# Substitutions in a minibinder against a Pseudomonas DUF6957 domain-containing protein

Target sequence: MYCQRLFEWNSKKSKQPTSSSPPLESHALDLEKTQEALIHIAQTRFPNKGFCIVQQWTIVRGIASDADLTKIHVHGHLSLFVFAEKVILDSRGRFDYGNWVRSAMAISFQDGFLFETKNTVYVLAGDGDEKSASLAAILSLYQ

Starting minibinder, 66 residues: MNESDDEADRRFFRALRRNPDSGDPGFLIRFWRRIRASRRRGERYGSFDDWDYDDEFWRLRRALRQ

Here is the predicted structure of the unmutated complex.
């Protein structure tokens, strides 16, 4: 149940199992199953691309003119970025557990939790949020 | 290009001022500070994919600066 809610990205704070034996043992098992499920999905949906599972993520939509959005889309991108405070697992070993990370500009964003860039799919685990900012302001982080 | 930290800051904060309806500027400022701290330590920042994306990203960014 909680694994399915993570994949559907409802951003609800409902992570406890409703019926389980000892709470601690069941909770630890559910976390392991959640990680295993996310790894499997990333490897199945993106078999030739690295993945990075993150928590405490924020999707930032870059606000821009229609003309600029058209240029972005012609280049195969969406005006979307993800910033995360906590890396859980990076399949290519680029980041350690607990590192922060920022993405390049998205190529796709699927099912509310599969954030794809050119060389990485960021798998958005747990709770997160979404906000908008001027694309020019966001791009100033990429000087 | 060897840009000073002061020039980078001026450019970043100028972009924030030009866009006063950017919502929560504290968010972008937090990440800017982390990026600058990383650069002072000589560390790479963000995804390592930035190199390949940097070339395509620079071309796209130039197209957007019209």

The site spanned target strands bearing V60 and F83, a helix running from L135 to Y142, a second helix bearing I72 and H75, and loops around W100 and K118. The binder met it with three helices and their connecting loops. All structures were computed, and each change in binding is a prediction model's assessment of the interface, not a measurement. Each design was made from, and compared with, the best so far, called the working design.

## F12D/D49N

F12D/D49N was predicted to diminish binding sharply. In binder helix 1, F12 had packed on target S140 and L141, whereas aspartate only hydrogen-bonded to target Q143. In a binder loop, N49 gained contact with target F95. Losing the ring's nonpolar cover was a plausible cost, although the substitutions were not separated.

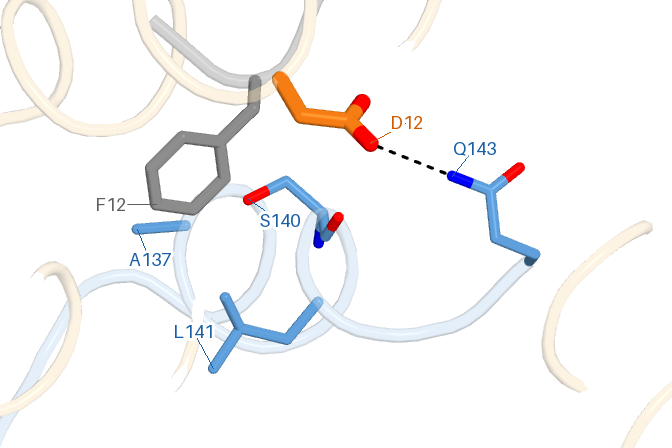
F12D beside target S140, L141 and Q143, with the old side chain gray, the new one orange and target residues blue. Only one of the repeated predictions is pictured each time, with dashes for its possible hydrogen bonds; the description keeps to bonds found in a majority of the models.

## D52E/F57Y

Predicted affinity was essentially unchanged by D52E/F57Y. The binder's loop residue 52 lost its contact with target K118, and Y57 in helix 3 only grazed target L139 and Y142, against which phenylalanine had packed. Looser contact was apparently tolerable with an aromatic ring still present. The starting sequence remained the working design.

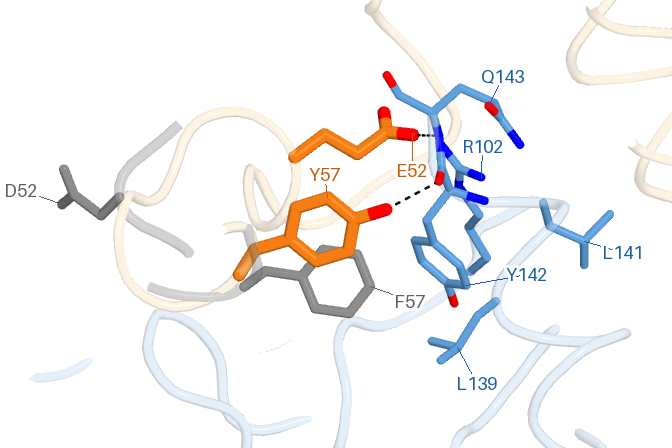
D52E/F57Y near target L139 and Y142, with the old binder superimposed on the new pose.

## S22T/L64R

S22T/L64R was expected to be a weaker binder. L64 in binder helix 3 had rested on target D68, K71 and I72, but arginine found no stable partner, suggesting that compact nonpolar packing suited this spot despite the nearby acid. The binder's loop residue 22 lost only glancing contacts.

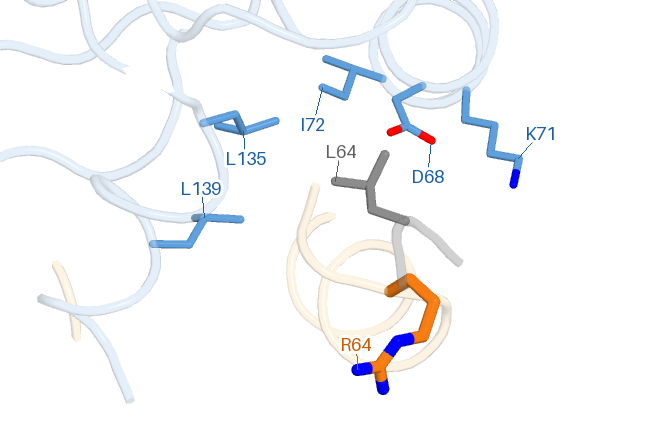
L64R with target D68, K71 and I72.

## L28Y/R61E

With L28Y/R61E, predicted affinity decreased. In binder helix 2, L28 had touched target A137, and tyrosine also reached A133, I138 and L141. In helix 3, E61 lay against target L139 but could not donate arginine's hydrogen bond to the target Y142 backbone. Wider contact at position 28 did not secure a net gain.

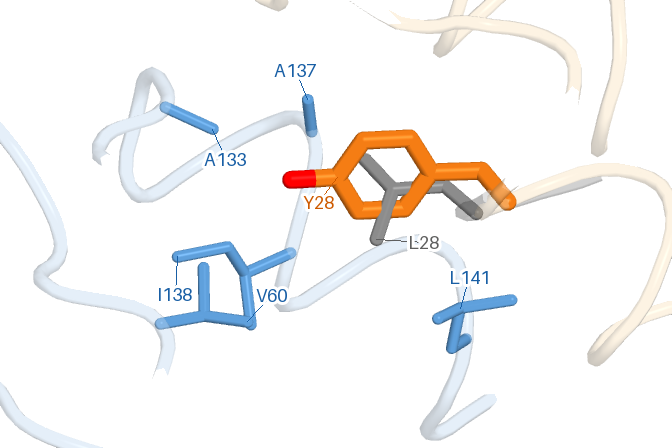
L28Y among target A133, A137, I138 and L141.

## F12W/F27W

F12W/F27W was expected to hurt considerably. The binder's W12 kept contact with target L141 and hydrogen-bonded to S140. In helix 2, F27 had packed on target T58, V60, F83 and K131; tryptophan gave up T58 and F83 and touched A133. The larger rings may have fitted poorly at one or both positions.

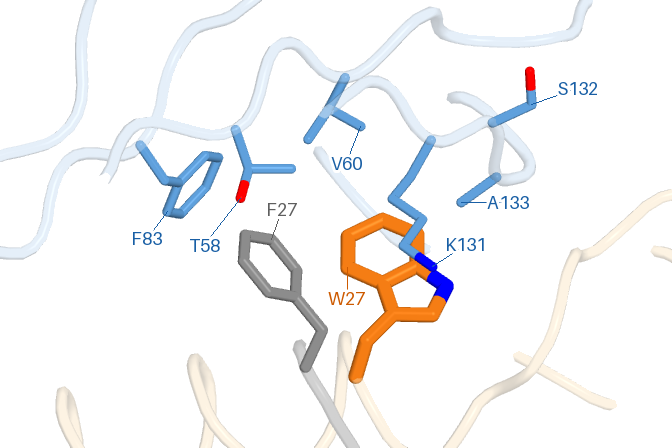
F27W with target T58, V60, F83, K131 and A133.

## D24N/R39K

D24N/R39K left predicted binding about level and was not kept. The binder's loop residue 24 lost its salt bridge with target K131. In helix 2, K39 lost arginine's hydrogen bond to the target Q143 backbone, but also its unfavorable proximity to target R102. These interactions were probably minor, or their effects cancelled.

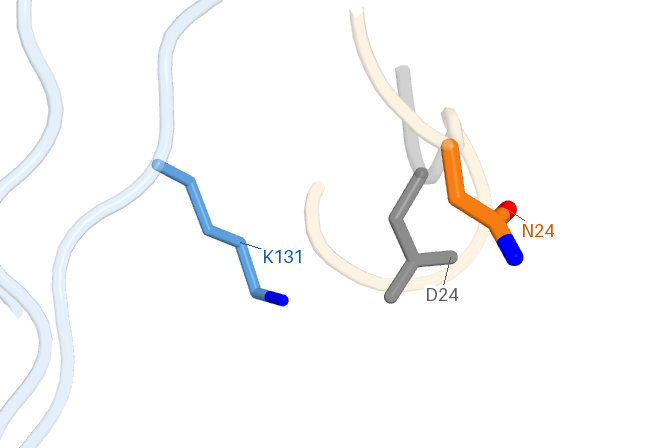
D24N beside target K131.

## L28M/E56N

L28M/E56N was predicted to diminish binding. Like tyrosine, methionine at binder position 28 spread over target A133, A137, I138 and L141. N56 in helix 3 lost glutamate's salt bridge with target K118. That bridge had also vanished in the preceding design without a net penalty, so the contacts offered no clear explanation.

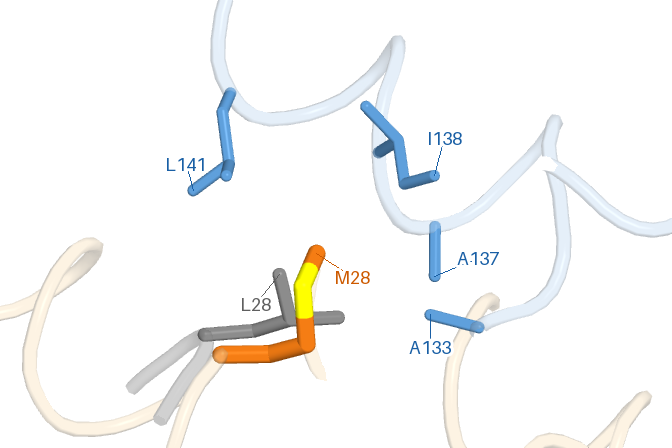
L28M against target A133, A137, I138 and L141.

## F27H/G46L

Predicted affinity fell with F27H/G46L. The binder's H27 retained only target K131 from the phenylalanine's partners, and the nearby salt bridge from binder D24 disappeared. In the loop after helix 2, L46 merely brushed target W100, much as glycine had. A small polar ring was probably a poor match for target V60 and F83.

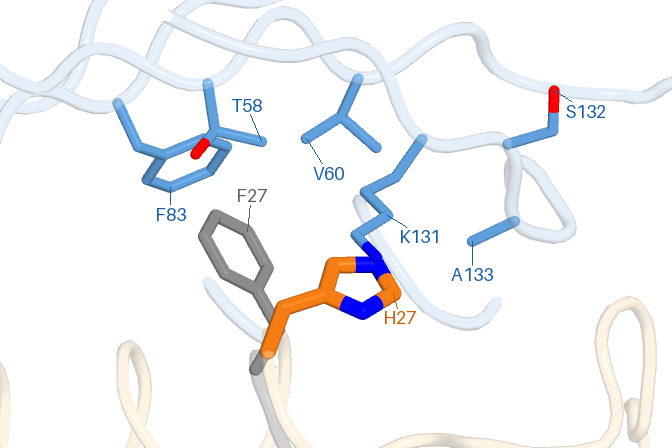
H27 replacing F27 near target T58, V60, F83 and K131.

## G46P/Y53Q

G46P/Y53Q was predicted to boost binding and became the working design. Where glycine had made only fleeting contact, the binder's P46 backbone hydrogen-bonded to target R102. Neighboring binder S47 gained hydrogen bonds to target W100 and packed on V101. Further along the loop, Q53 gave up tyrosine's packing on target A104 and K118. Proline restricts backbone motion and may have held the loop in a useful shape, although neither substitution was tested alone.

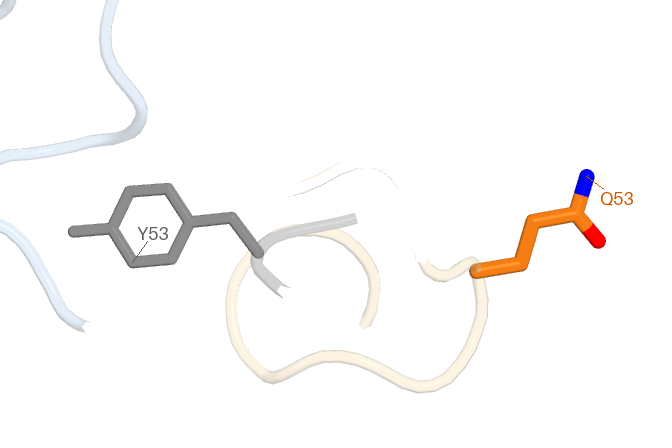
Y53Q, with the old binder superimposed on the new pose and no target residue near enough to draw.

## L16H/F31A

The L16H/F31A design was expected to be a weaker binder. In binder helix 2, F31 had packed on target F83 and W100; alanine touched W100 and L141 but no longer reached F83. In helix 1, position 16 lost only a marginal contact with target A137. Removing a ring from an aromatic cluster seemed the likelier cost.

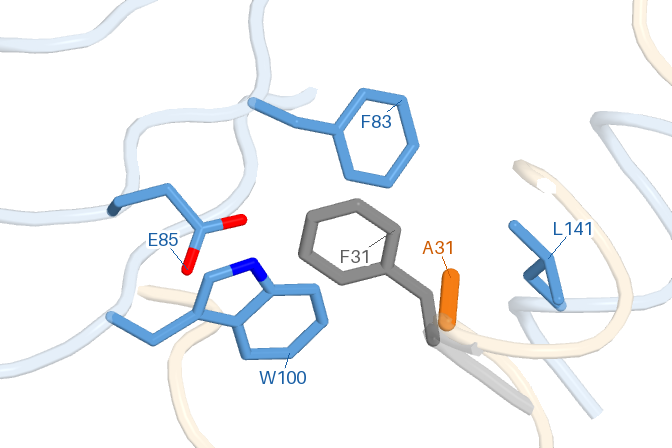
F31A with target F83, W100 and L141.

## P46K/D50A

P46K/D50A was expected to hurt. The binder's K46 lost the backbone hydrogen bond to target R102, and binder S47 lost its hydrogen bonds to target W100. A50, in the same loop, could not make aspartate's hydrogen bond to target N119. The pattern fitted a loop that relied on both a constrained backbone and polar anchors.

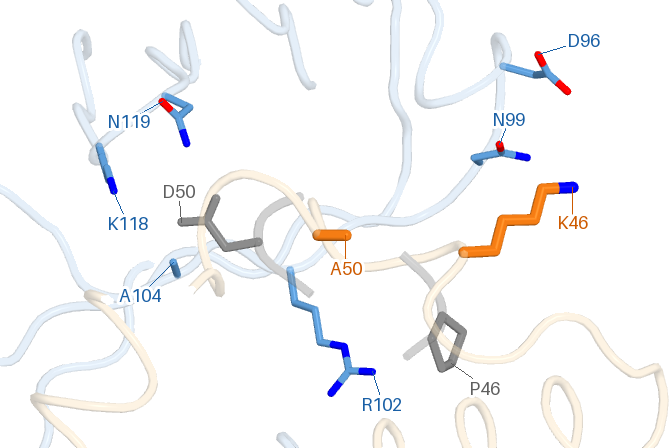
P46K/D50A near target R102, A104 and N119.

## R34E/L60Q

Predicted affinity dropped steeply with R34E/L60Q, and the binder shifted on the target. In helix 2, E34 still touched target W100 but replaced arginine's salt bridge to target E85 with a like charge. In helix 3, L60 had nestled among target I72, H75, H77 and M105, whereas glutamine held no lasting contact. Either loss could have unseated the binder.

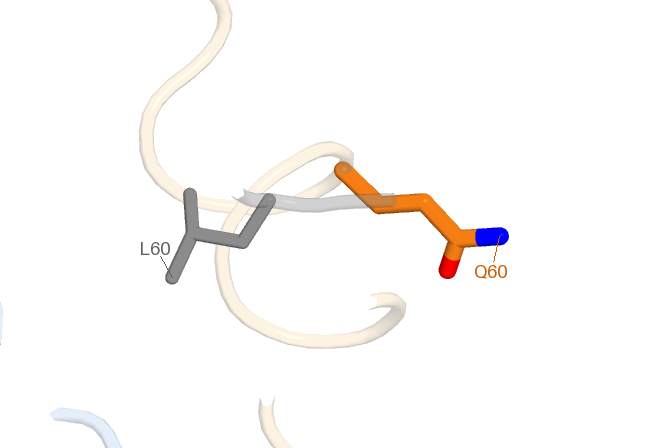
L60Q, with the old binder overlaid on the new pose and no target residue within drawing range.

## S47W/R61T

For S47W/R61T, predicted affinity decreased. The binder's W47 packed on target F95, N99 and W100 and kept a backbone hydrogen bond with R102, but lost serine's hydrogen bonds to W100. T61 touched target L139 in place of arginine's contact with Q143. Added bulk may have been a poor exchange for serine's close polar fit.

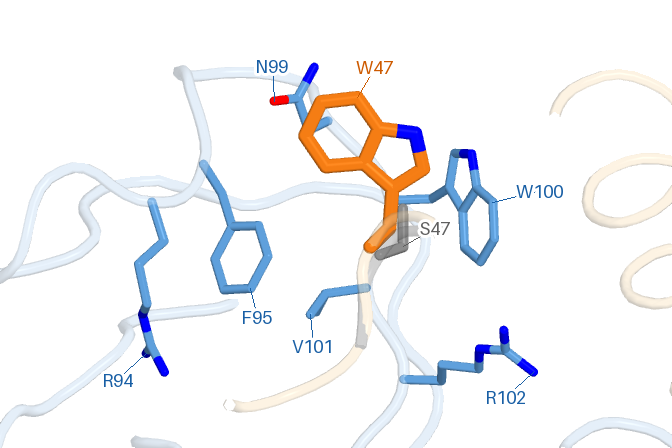
S47W with target F95, N99, W100, V101 and R102.

## F27V/W32P

F27V/W32P was predicted to diminish binding severely, and no reliable binding arrangement emerged. The binder's F27 had covered target V60 and F83, and W32 had packed on target L141 and Q143. Valine offered less reach and proline probably disrupted helix 2, but the new contacts could not be assessed.

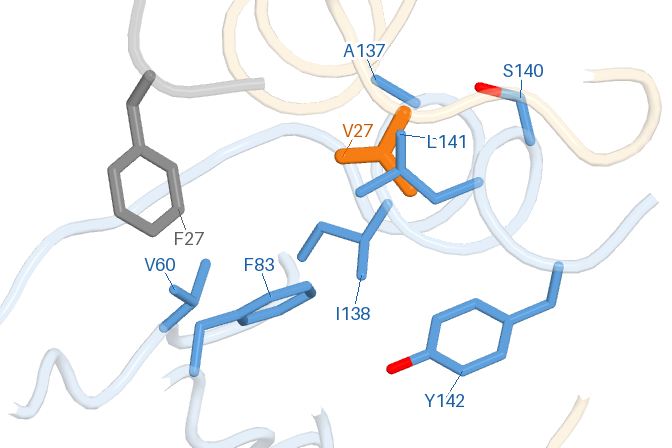
F27V near target V60 and F83, with the variant overlaid on the earlier design's pose.

## D49H/L60E

D49H/L60E was expected to be a much weaker binder, and its position on the target moved. In the working design, binder D49 formed a salt bridge with target R94 and hydrogen bonds with T120 and Y122; histidine kept none of them. The binder's E60 hydrogen-bonded to target H75 but abandoned leucine's packing. As with glutamine, a polar residue appeared ill suited beside target I72 and M105.

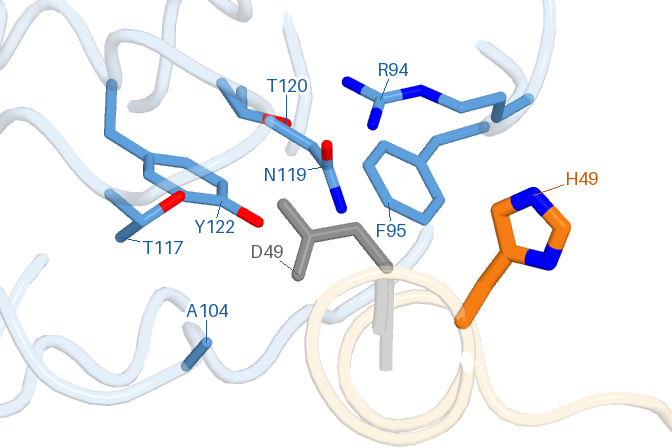
D49H among target R94, F95, T120 and Y122.

## F12L/E56R

F12L/E56R was expected to hurt greatly, and the binder could not be placed with confidence. Leucine removed the binder's ring from target S140 and L141, while arginine replaced a glutamate that had hydrogen-bonded to target H77. A positive charge near target K118 may have been unfavorable, but the cause remained unresolved.

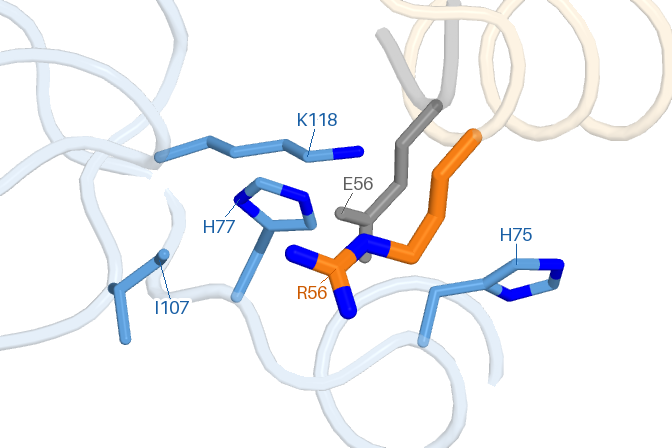
E56R near target H75, H77 and K118.

## S22L/R65L

Predicted affinity increased with S22L/R65L, which became the working design. The binder's S22 had only skimmed target S132, whereas leucine packed on target I63. Near the end of helix 3, R65 had lacked a stable partner, and leucine settled on target A136 and L139. Both substitutions covered additional nonpolar surface, a likely source of the gain, though their shares were unknown.

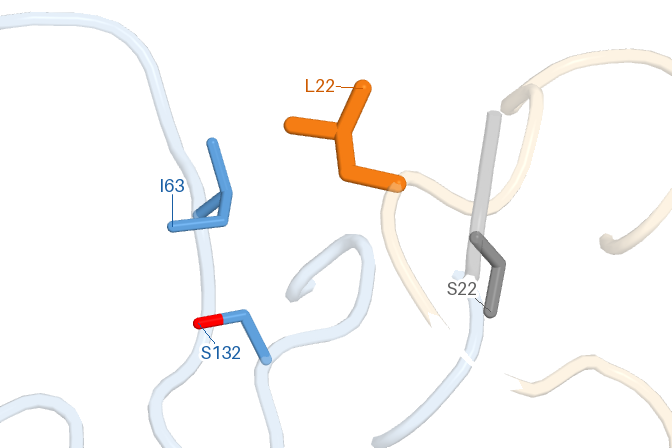
S22L beside target I63 and S132.

## D50R/F57D

D50R/F57D was predicted to diminish binding substantially. The binder's D50 had hydrogen-bonded to target T117 and N119, while arginine kept only a backbone bond to N119. F57 had packed on target A104, M105, L139 and Y142; aspartate instead bonded to target H77 and K118. Unlike the tolerated tyrosine, it left no ring near this nonpolar patch, and its new salt bridge apparently did not compensate for the combined losses.

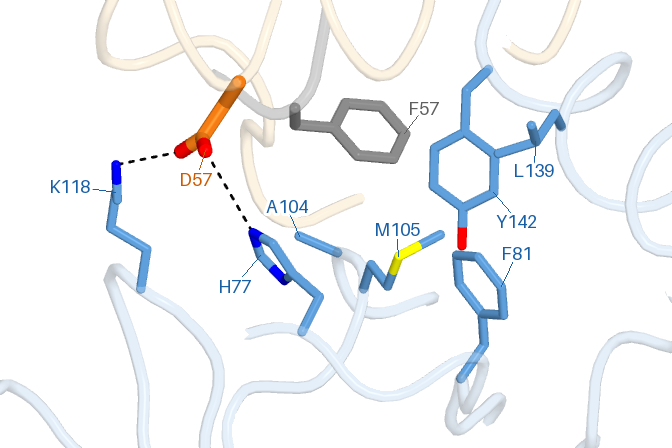
F57D with target H77, A104, M105, K118, L139 and Y142.

## The final design

The best design carried S22L/G46P/Y53Q/R65L. It was expected to be a stronger binder than the starting sequence, and its interface was modelled with confidence.

Final sequence: MNESDDEADRRFFRALRRNPDLGDPGFLIRFWRRIRASRRRGERYPSFDDWDQDDEFWRLRRALLQ

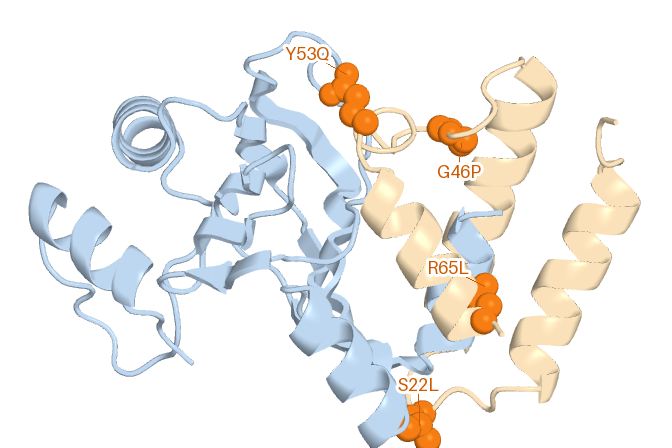
The final complex, with the target pale blue, the binder pale orange and side chains differing from the start as orange spheres.

## What the predictions favor

Because substitutions came in pairs, preferences at single positions were inferences. The predictions favored a nonpolar core, with binder F12 on target L141, F27 on target V60 and F83, F31 on target F83 and W100, and an aromatic residue at binder position 57 near target L139 and Y142. Leucine suited binder positions 60 and 64, against target I72, and positions 22 and 65, where it extended the interface to target I63, A136 and L139.

The favored polar anchors were binder R34 opposite target E85, and a binder loop with P46 and S47 against target W100 to R102, D49 near target R92 and R94, and D50 bonded to target T117 and N119.

Changes to avoid included polar or charged replacements for the core residues, resizing the rings at binder positions 12, 27 and 31, proline within helix 2, and removal of the loop anchors. Extra contacts at binder positions 28 and 47 brought no net predicted gain in the pairs tried, while the binder's salt bridges to target K118 and K131 appeared dispensable.